The target was a putative pterin-4-alpha-carbinolamine dehydratase from Bacillales.

Target sequence: MERLSDEQVQQELDKLPNWKLVDEKWIRRRYKFKDYLDGVEFVRKVAEYAESKNHHPNIAIDYKVVTLKISSWEMRGLTDLDFEMVHHFDELYEG

Starting antibody Fv, with heavy (HC) and light (LC) chains each numbered sequentially: VH: QITLKESGPTLVKPTQTLTLTCTVSGFSLTSYHVHWIRQPPGKALEWLGVIYGGDLTRYNAAFMSRLTITKDNSKNQVVLTMNNMDPVDTATYYCARSEDFVDAFDYWGQGTLVTVSS VL: DIQMTQSPSSLSASVGDRVTITCKASQDISKFLAWYQQKPGKAPKLLIYDASNRFTGVPDRFSGSGYGTDFTFTISSLQPEDIATYFCQQYWGQHDTFGQGTKLEIK

Predicted structure:
């Protein structure tokens, strides 16, 4: 897995209207839930998926809001895996 | 001491291109993110876009067709270029800094008024 | 875009008064709102972030509260040096939007 160029990162982010580049090398999305426990269940699904990929986002729960933030810190940037995973996170939220 | 200062023309004619420079001091442009924000007279501030420490840019969709943000890390300068200016673009233009983990803008320039008229 | 409606647009108050300014978001933005002070001829300053957290060096008389769509900024005892325009900012999504500002004057 190779670190993406700045141009490649920009191209991928253009496909992800809910994701924002933060903290230089991280991408983040906030997810809103009607009920607190729906957010906890979403976190459980995210965690199982992250474990299966051996690649883990930073996860924060602020009541009915879950924030996911991910980077490939070993590569000092973002990779195709990061973008594959955030697309799947969005599918888990929608589905 | 952390400072940002906007500079450039104060009067621009319709259809011309505006170029503004934000000169920063007290921090590195590779470690912090610089935003451009404007305020039309009597109206709310409008976020225009950002250039990140890693050079990635993001723009407000309403402006992205005519807006470019670039920077020169060694000169401590961030440059806003805005094409096809119109009288409705008359505003005070600010640059502002944000850092990792804090989404708000911790340091701002004083702003520069740009008037677009014949 | 998320619209921020700030009220009032201006107000006058006496030294020692409690001053309240509100911002309403067009959608739920959770706690992700900041308040700024801009004194005449000066750069804006961050006062409050994440709805209620005072930024470093901000006096205790400045406070913020709210969650979701309705947010309040309060000056508990107005001081002469507090003459300024105050505005809110939301940062829920990809790009930020701002309230139109409240011009505060001292009687």
């Amino acid at each position: 897995m190779e670190r993406l160029s700045d141009e490649q990162v920009q191209q991928e982010l253009d496909k992800l209207p809910n994701w924002k580049l933060v903290d230089e090398k991280w991408i983040r999305r906030r997810y809103k839930f009607k009920d607190y426990l729906d957010g906890v269940e979403f976190v459980r699904k995210v965690a199982e998926y992250a474990e299966s990929k051996n690649h883990h986002p930073n996860i924060a729960i602020d009541y009915k809001v879950v924030t996911l933030k991910i980077s490939s810190w070993e590569m000092r940037g973002l990779t195709d895996l990061d973008f594959e995973m955030v697309h799947h996170f969005d599918e888990l939220y929608e589905g | 001491q952390i400072t940002l200062k906007e500079s450039g023309p104060t009067l621009v004619k319709p259809t011309q291109t505006l170029t503004l420079t934000c000169t920063v001091s007290g921090f590195s442009l590779t470690s912090y993110h610089v935003h451009w924000i404007r305020q039309p007279p009597g109206k709310a501030l409008e976020w225009l876009g950002v250039i990140y420490g890693g050079d990635l840019t993001r723009y407000n969709a309403a402006f992205m067709s005519r807006l470019t943000i670039t920077k020169d890390n060694s000169k401590n300068q961030v440059v806003l270029t805005m094409n096809n200016m119109d009288p409705v673009d008359t505003a005070t233009y600010y640059c502002a800094r944000s850092e990792d983990f804090v989404d708000a803008f911790d340091y701002w320039g004083q702003g520069t008024l740009v008037t677009v008229s014949s | 875009d998320i619209q921020m409606t700030q009220s009032p647009s201006s107000l006058s108050a006496s030294v020692g008064d409690r001053v309240t300014i509100t911002c309403k978001a067009s959608q739920d933005i959770s706690k992700f709102l900041a308040w700024y002070q801009q004194k005449p001829g000066k750069a804006p300053k961050l006062l409050i972030y994440d709805a209620s957290n005072r930024f470093t060096g901000v006096p205790d008389r400045f406070s913020g509260s709210g969650y979701g769509t309705d947010f309040t900024f309060t000056i508990s005892s107005l001081q002469p040096e507090d003459i300024a325009t105050y505005f809110c900012q939301q940062y829920w999504g990809q790009h930020d939007t701002f309230g139109q500002g409240t011009k505060l004057e001292i009687k």

All structures and binding effects were computed, not measured.

## Variant 1: HC 54 and 58

The first variant combined HC G54→I and HC R58→Q in CDR-H2. The glycine had only grazed target D6 and E24, while the arginine had rested against target L13 and formed a salt bridge with D14. Relative to the starting design, the pair made the predicted interaction stronger, and this variant became the baseline.

HC I54 reached target L21 and K25. HC Q58 stayed against target L13 and hydrogen-bonded to the W19 backbone. The antibody also shifted, bringing HC L56, T57 and M64 onto target V9, Q10 and D14, respectively. LC K31 lost its salt bridge to target D62, and LC Q94 its hydrogen bonds to the target backbone at P17 and W19. The new packing and hydrogen bonds probably outweighed these losses, though neither substitution could be credited alone.

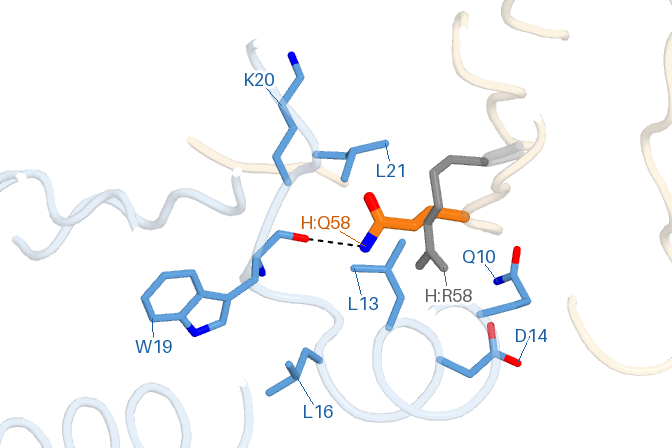
HC R58→Q, with the old side chain gray, the new one orange, and target residues including L13, D14 and W19 blue. Only one of the repeated predictions is pictured each time, with dashes for its possible hydrogen bonds; the discussion ignores those that don't recur across predictions.

## Variant 2: HC 55 and 56

Next came HC D55→I and HC L56→P. The aspartate had no lasting contact, whereas the leucine lay against target D6, V9, Q10 and L21. Per the model, the pair greatly impaired recognition of the target.

No reliable complex emerged, leaving only the old contacts to reason from. Proline lacks leucine's reach and restricts the backbone, so it may have both removed packing and distorted CDR-H2.

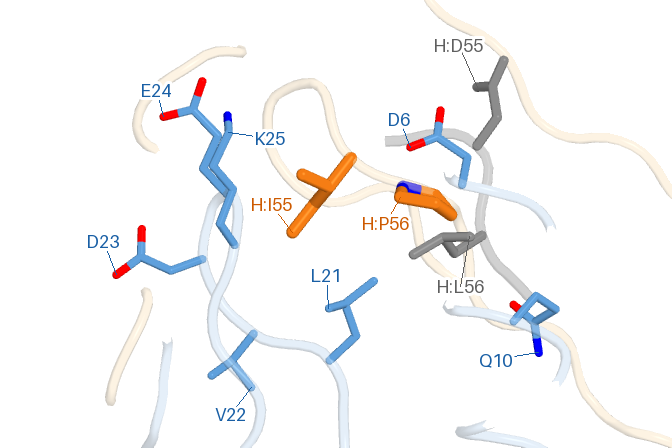
HC L56→P and HC D55→I with target D6, Q10 and L21 to K25.

## Variant 3: HC 56 and 102

HC L56→A changed the same leucine, alongside HC V102→I at a CDR-H3 position with no steady contact. The variant was predicted to be strongly affinity-lowering.

Its placement was uncertain. Alanine imposes none of proline's backbone restraint, so the simplest explanation for both variants was the loss of a hydrophobic side chain spanning the target's helix and strand. The accompanying substitutions may also have contributed.

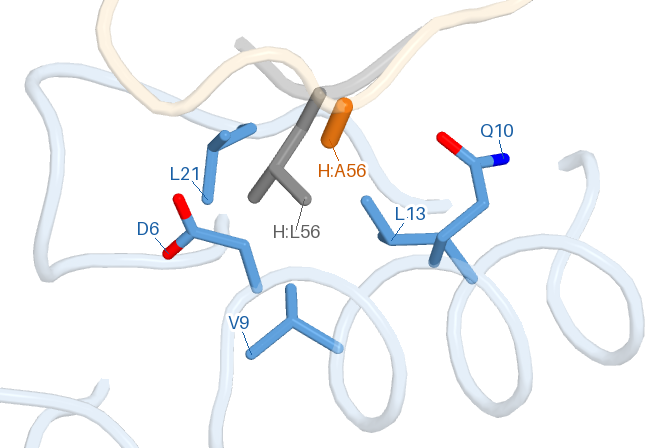
HC L56→A with target D6, V9, Q10, L13 and L21.

## Variant 4: HC 52 and LC 28

HC Y52→V replaced a tyrosine resting on target L21, and LC D28→Q replaced an aspartate salt-bridged to target K32. Relative to the baseline, they made the computed interaction much weaker.

The antibody could not be positioned reliably. Valine may have been too short to cover the leucine, and neutral glutamine could not preserve an ion pair.

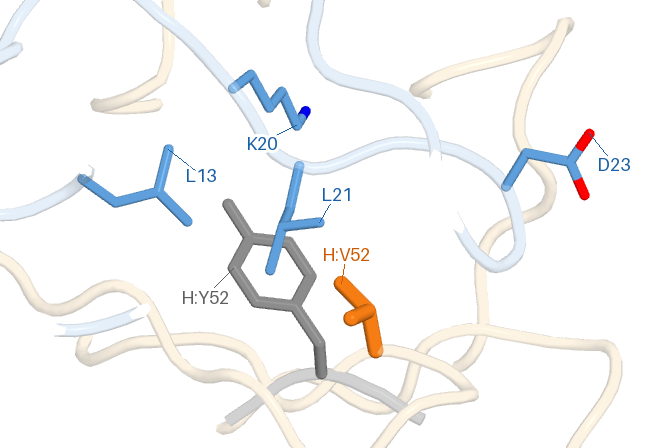
HC Y52→V with target L13, K20, L21 and D23.

## Variant 5: HC 52 and LC 28

HC Y52→I and LC D28→E revisited those partners of target L21 and K32. Per the model, recognition was severely impaired.

Again there was no dependable structure. Because glutamate kept the negative charge, suspicion fell on the missing tyrosine, whose flat ring a branched side chain imitates poorly. Glutamate's extra length remained another possible cause.

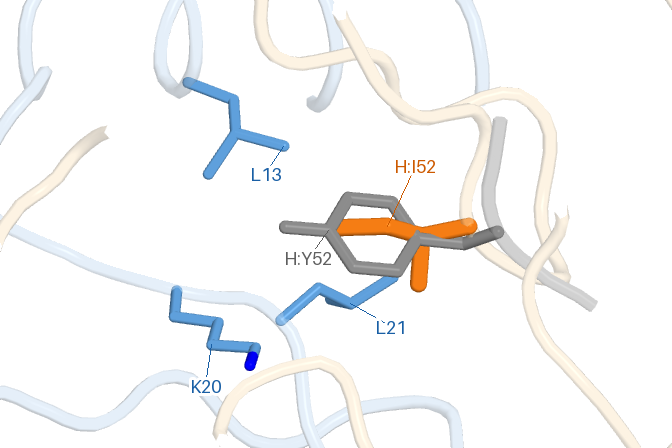
HC Y52→I, overlaid on the baseline pose, with target L13, K20 and L21.

## Variant 6: HC 55 and LC 94

HC D55→S changed a residue without a steady partner, and LC Q94→W one that only brushed target P17 and K20. The prediction classed the variant as strongly affinity-lowering.

No trustworthy complex resulted, and the sparse old contacts did not explain why. Tryptophan may have been too bulky for this part of CDR-L3.

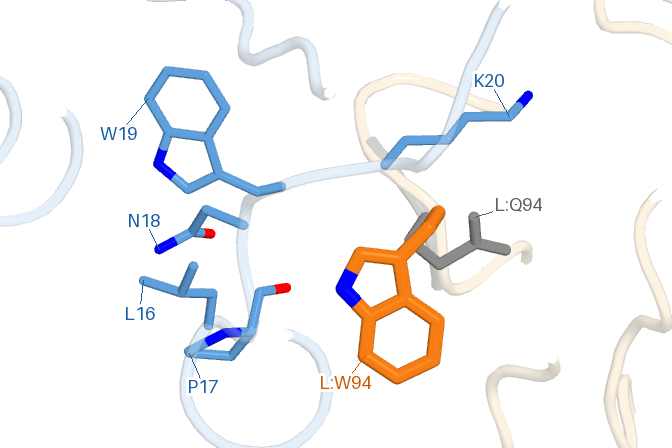
LC Q94→W with target L16 to K20.

## Variant 7: HC 57 and 100

HC T57→W was paired with HC D100→Y. The threonine had hydrogen-bonded to target Q10 through both backbone and side chain. The aspartate had touched target V22 and bonded to the D23 backbone, close to that residue's like charge. Relative to the baseline, the pair made the predicted interaction weaker.

HC W57 kept the backbone bond and leaned on target Q10, HC Y100 lay against target D23 and E24, and HC M64 left target D14. Added bulk and relief from charge repulsion apparently did not repay the lost hydrogen bonds and packing.

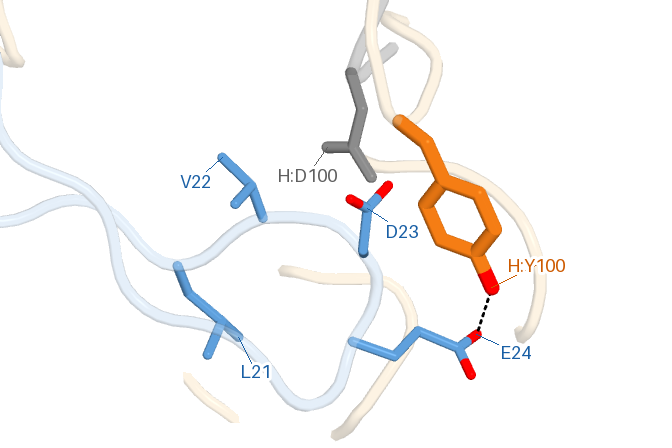
HC D100→Y with target L21, V22, D23 and E24.

## Variant 8: HC 103 and LC 30

HC D103→Y replaced an aspartate salt-bridged to target K20, R28 and R30, and LC S30→Y a serine that scarcely reached target V65. Per the model, the pair sharply impaired recognition.

The binding arrangement was unresolved. The likeliest cost was leaving a positively charged patch without its counter-charge, though either new ring could also have crowded the interface.

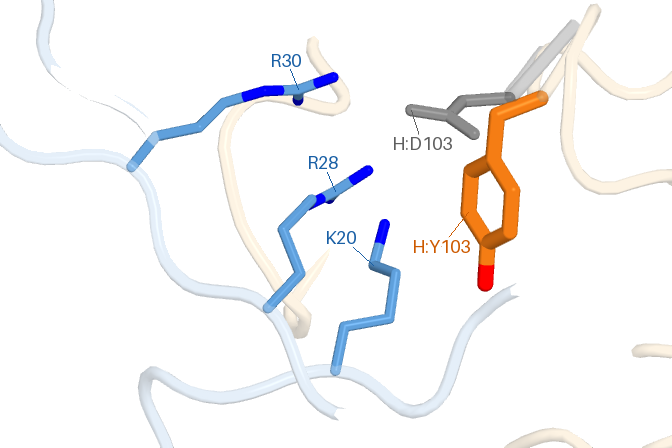
HC D103→Y with target K20, R28 and R30.

## Variant 9: HC 103 and LC 28

HC D103→W and LC D28→S changed the partners of that basic patch and of target K32, respectively. This variant was computed to lower affinity greatly.

It yielded no credible pose. Tryptophan can stack against arginine, but here, as with tyrosine, a ring seemed a poor substitute for a carboxylate. The simultaneous loss of charge at LC 28 prevented a firm attribution.

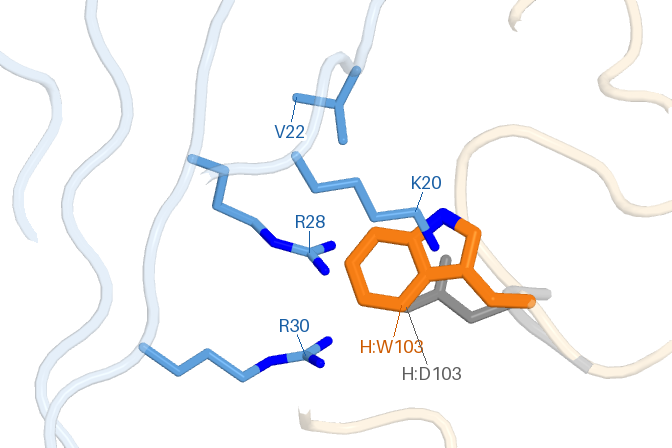
HC D103→W, overlaid on the baseline pose, with target K20, V22, R28 and R30.

## Variant 10: HC 52 and LC 91

HC Y52→K altered the residue resting on target L21, and LC Y91→H one whose backbone bonded to target R30. Relative to the baseline, the modelled interaction became far weaker.

New contacts could not be assigned. Histidine could in principle keep a backbone bond, so exchanging a ring for a charge beside the target's leucine was the more obvious suspect.

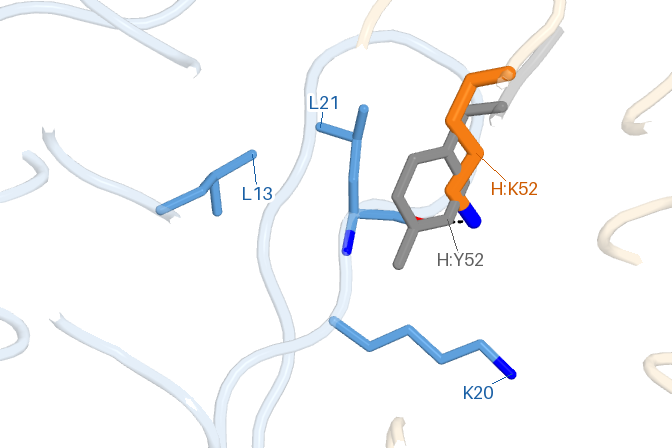
HC Y52→K with target L13, K20 and L21.

## Variant 11: HC 33 and 52

HC H33→G, at a CDR-H1 position without persistent contact, accompanied HC Y52→M opposite target L21. Per the model, recognition suffered greatly.

The pose was uncertain. Even flexible, hydrophobic methionine apparently could not stand in for tyrosine, although removing the histidine might also have loosened the neighbouring loops.

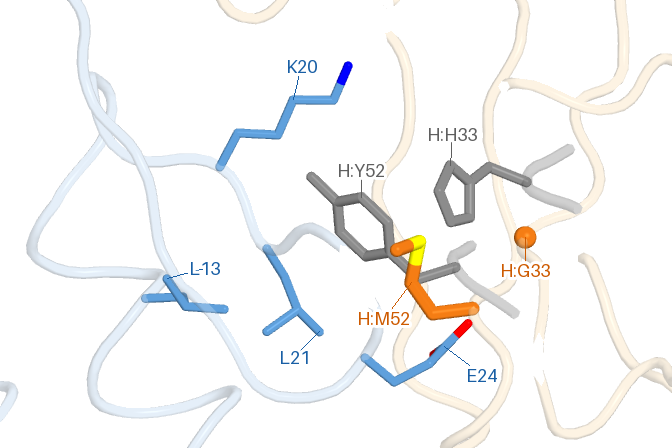
HC Y52→M and HC H33→G with target L13, K20, L21 and E24.

## Variant 12: HC 58 and LC 30

HC Q58→I replaced the glutamine that touched target L13 and bonded to the W19 backbone. LC S30→L replaced the serine near target V65. The variant was predicted to be strongly affinity-lowering.

No convincing complex was found. Isoleucine's side chain cannot hydrogen-bond, which may have left the target backbone unsatisfied. Extra bulk at LC 30, shared with variant 8, was another candidate.

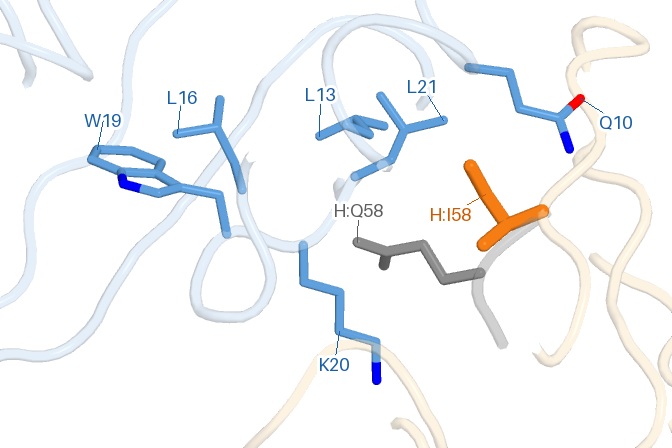
HC Q58→I with target residues including L13, W19 and L21.

## Variant 13: LC 92 and 94

LC W92→Q and LC Q94→E both lay in CDR-L3. The tryptophan had covered target R30, Y31, K32 and V65, with its backbone bonded to R30, while the glutamine had skimmed target P17 and K20. Relative to the baseline, the pair made the expected interaction much weaker.

The new geometry was unclear, but glutamine probably could not replace the broad surface that the indole ring laid across the target's strands.

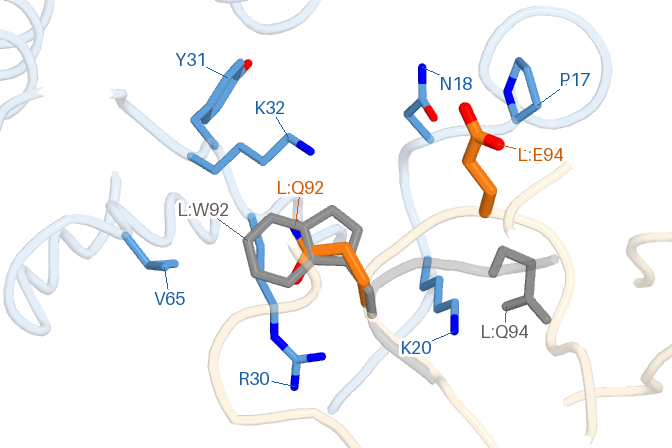
LC W92→Q and LC Q94→E with target residues including P17, K20, R30, K32 and V65.

## Variant 14: HC 58 and LC 92

HC Q58→K changed the partner of target L13 and W19, and LC W92→Y the tryptophan lying across the target's strands. Per the model, the pair severely impaired recognition.

The antibody had no well-defined placement. Tyrosine's smaller ring may have covered too little, or lysine, which can only donate hydrogen bonds, may have suited the target backbone less well than a neutral amide.

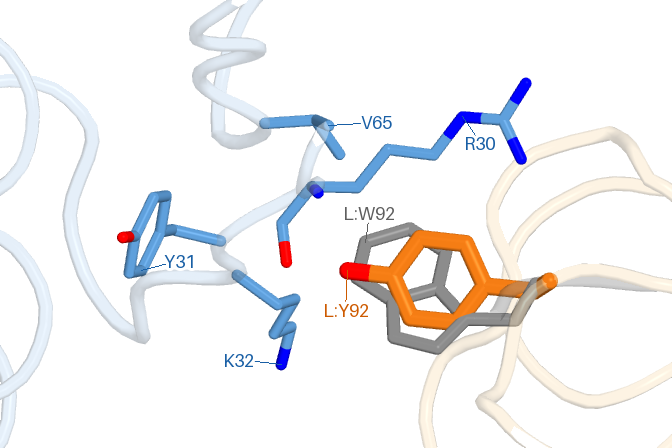
LC W92→Y, overlaid on the baseline pose, with target R30, Y31, K32 and V65.

## Variant 15: HC 55 and LC 94

HC D55→G replaced the aspartate with no stable contact, and LC Q94→V the glutamine at the fringe of target P17 and K20. The variant was predicted to be strongly affinity-enhancing, and both substitutions entered the baseline.

LC V94 settled against target K20, and HC Q58 gained a hydrogen bond to the backbone of target L21. HC G55 still had no steady partner. Compact valine plausibly fitted the lysine's hydrocarbon stem better than glutamine, glutamate or bulky tryptophan. Glycine may have let CDR-H2 turn in a way that aspartate, isoleucine and serine disfavored. The two contributions could not be separated.

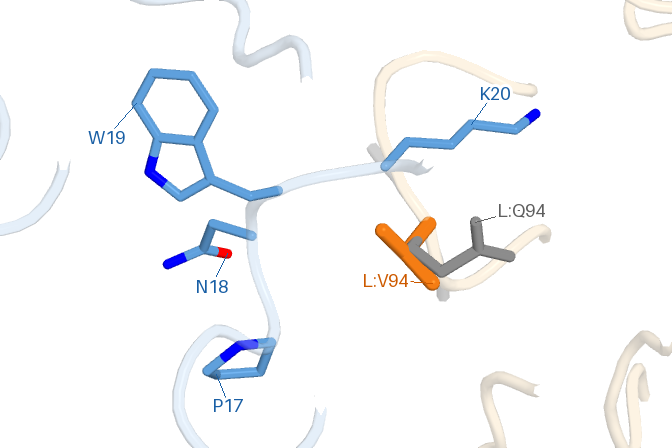
LC Q94→V with target P17, N18, W19 and K20.

## Variant 16: LC 32 and 92

LC F32→Y altered a ring resting on target R30, and LC W92→L the tryptophan covering target R30, Y31, K32 and V65. Relative to the new baseline, they made the predicted interaction far weaker, and neither was kept.

Both new residues still touched target R30, and LC L92 retained the backbone bond, but it no longer reached target Y31, K32 or V65. HC Y52 replaced HC Q58 in bonding to the backbone of target L21, LC Q27 hydrogen-bonded to target K32, and LC V94 met target N18. These gains apparently could not offset the missing indole, though the added hydroxyl at LC 32 may also have mattered.

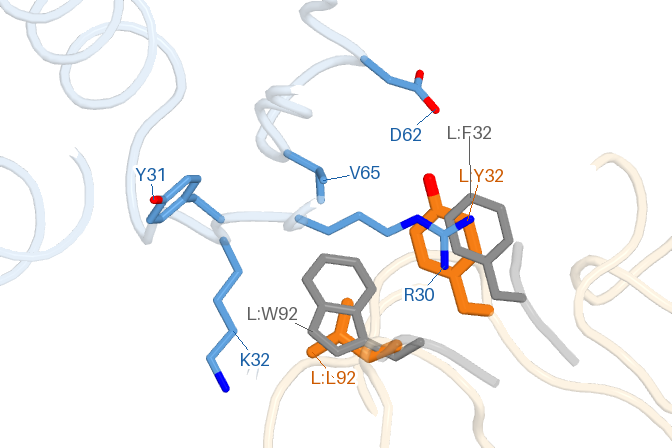
LC W92→L and LC F32→Y with target R30, Y31, K32, D62 and V65.

## The best design and what the predictions favored

Variant 15 was the best overall, predicted to bind far better than the starting design. It carried HC G54→I, HC D55→G, HC R58→Q and LC Q94→V.

Final sequence: VH: QITLKESGPTLVKPTQTLTLTCTVSGFSLTSYHVHWIRQPPGKALEWLGVIYGIGLTQYNAAFMSRLTITKDNSKNQVVLTMNNMDPVDTATYYCARSEDFVDAFDYWGQGTLVTVSS VL: DIQMTQSPSSLSASVGDRVTITCKASQDISKFLAWYQQKPGKAPKLLIYDASNRFTGVPDRFSGSGYGTDFTFTISSLQPEDIATYFCQQYWGVHDTFGQGTKLEIK

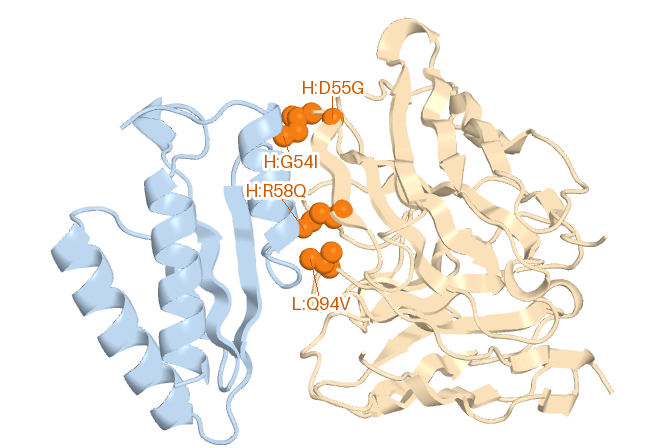
The whole final complex, with the target pale blue, the antibody pale orange and the substituted side chains as orange spheres.

Because substitutions always came in pairs, preferences at single positions remained inferences. Around target L21 and the adjacent helix, the predictions favored a largely hydrophobic CDR-H2 surface: an aromatic ring at HC 52 and sizeable aliphatic side chains at HC 54 and 56, with glycine between them. Beside it they favored neutral hydrogen-bonding groups, with HC T57 meeting target Q10 and HC Q58 meeting the target backbone at W19 and L21.

On the target's basic strands, they favored a carboxylate at HC 103 for target K20 and R28, tryptophan at LC 92 across target R30 to K32 and V65, and a small hydrophobic residue at LC 94 against target K20.

They disfavored variants that removed the ring at HC 52, shortened HC L56 or LC W92, put a bulky or acidic residue at LC 94, or traded salt bridges and side-chain hydrogen bonds for aromatic bulk.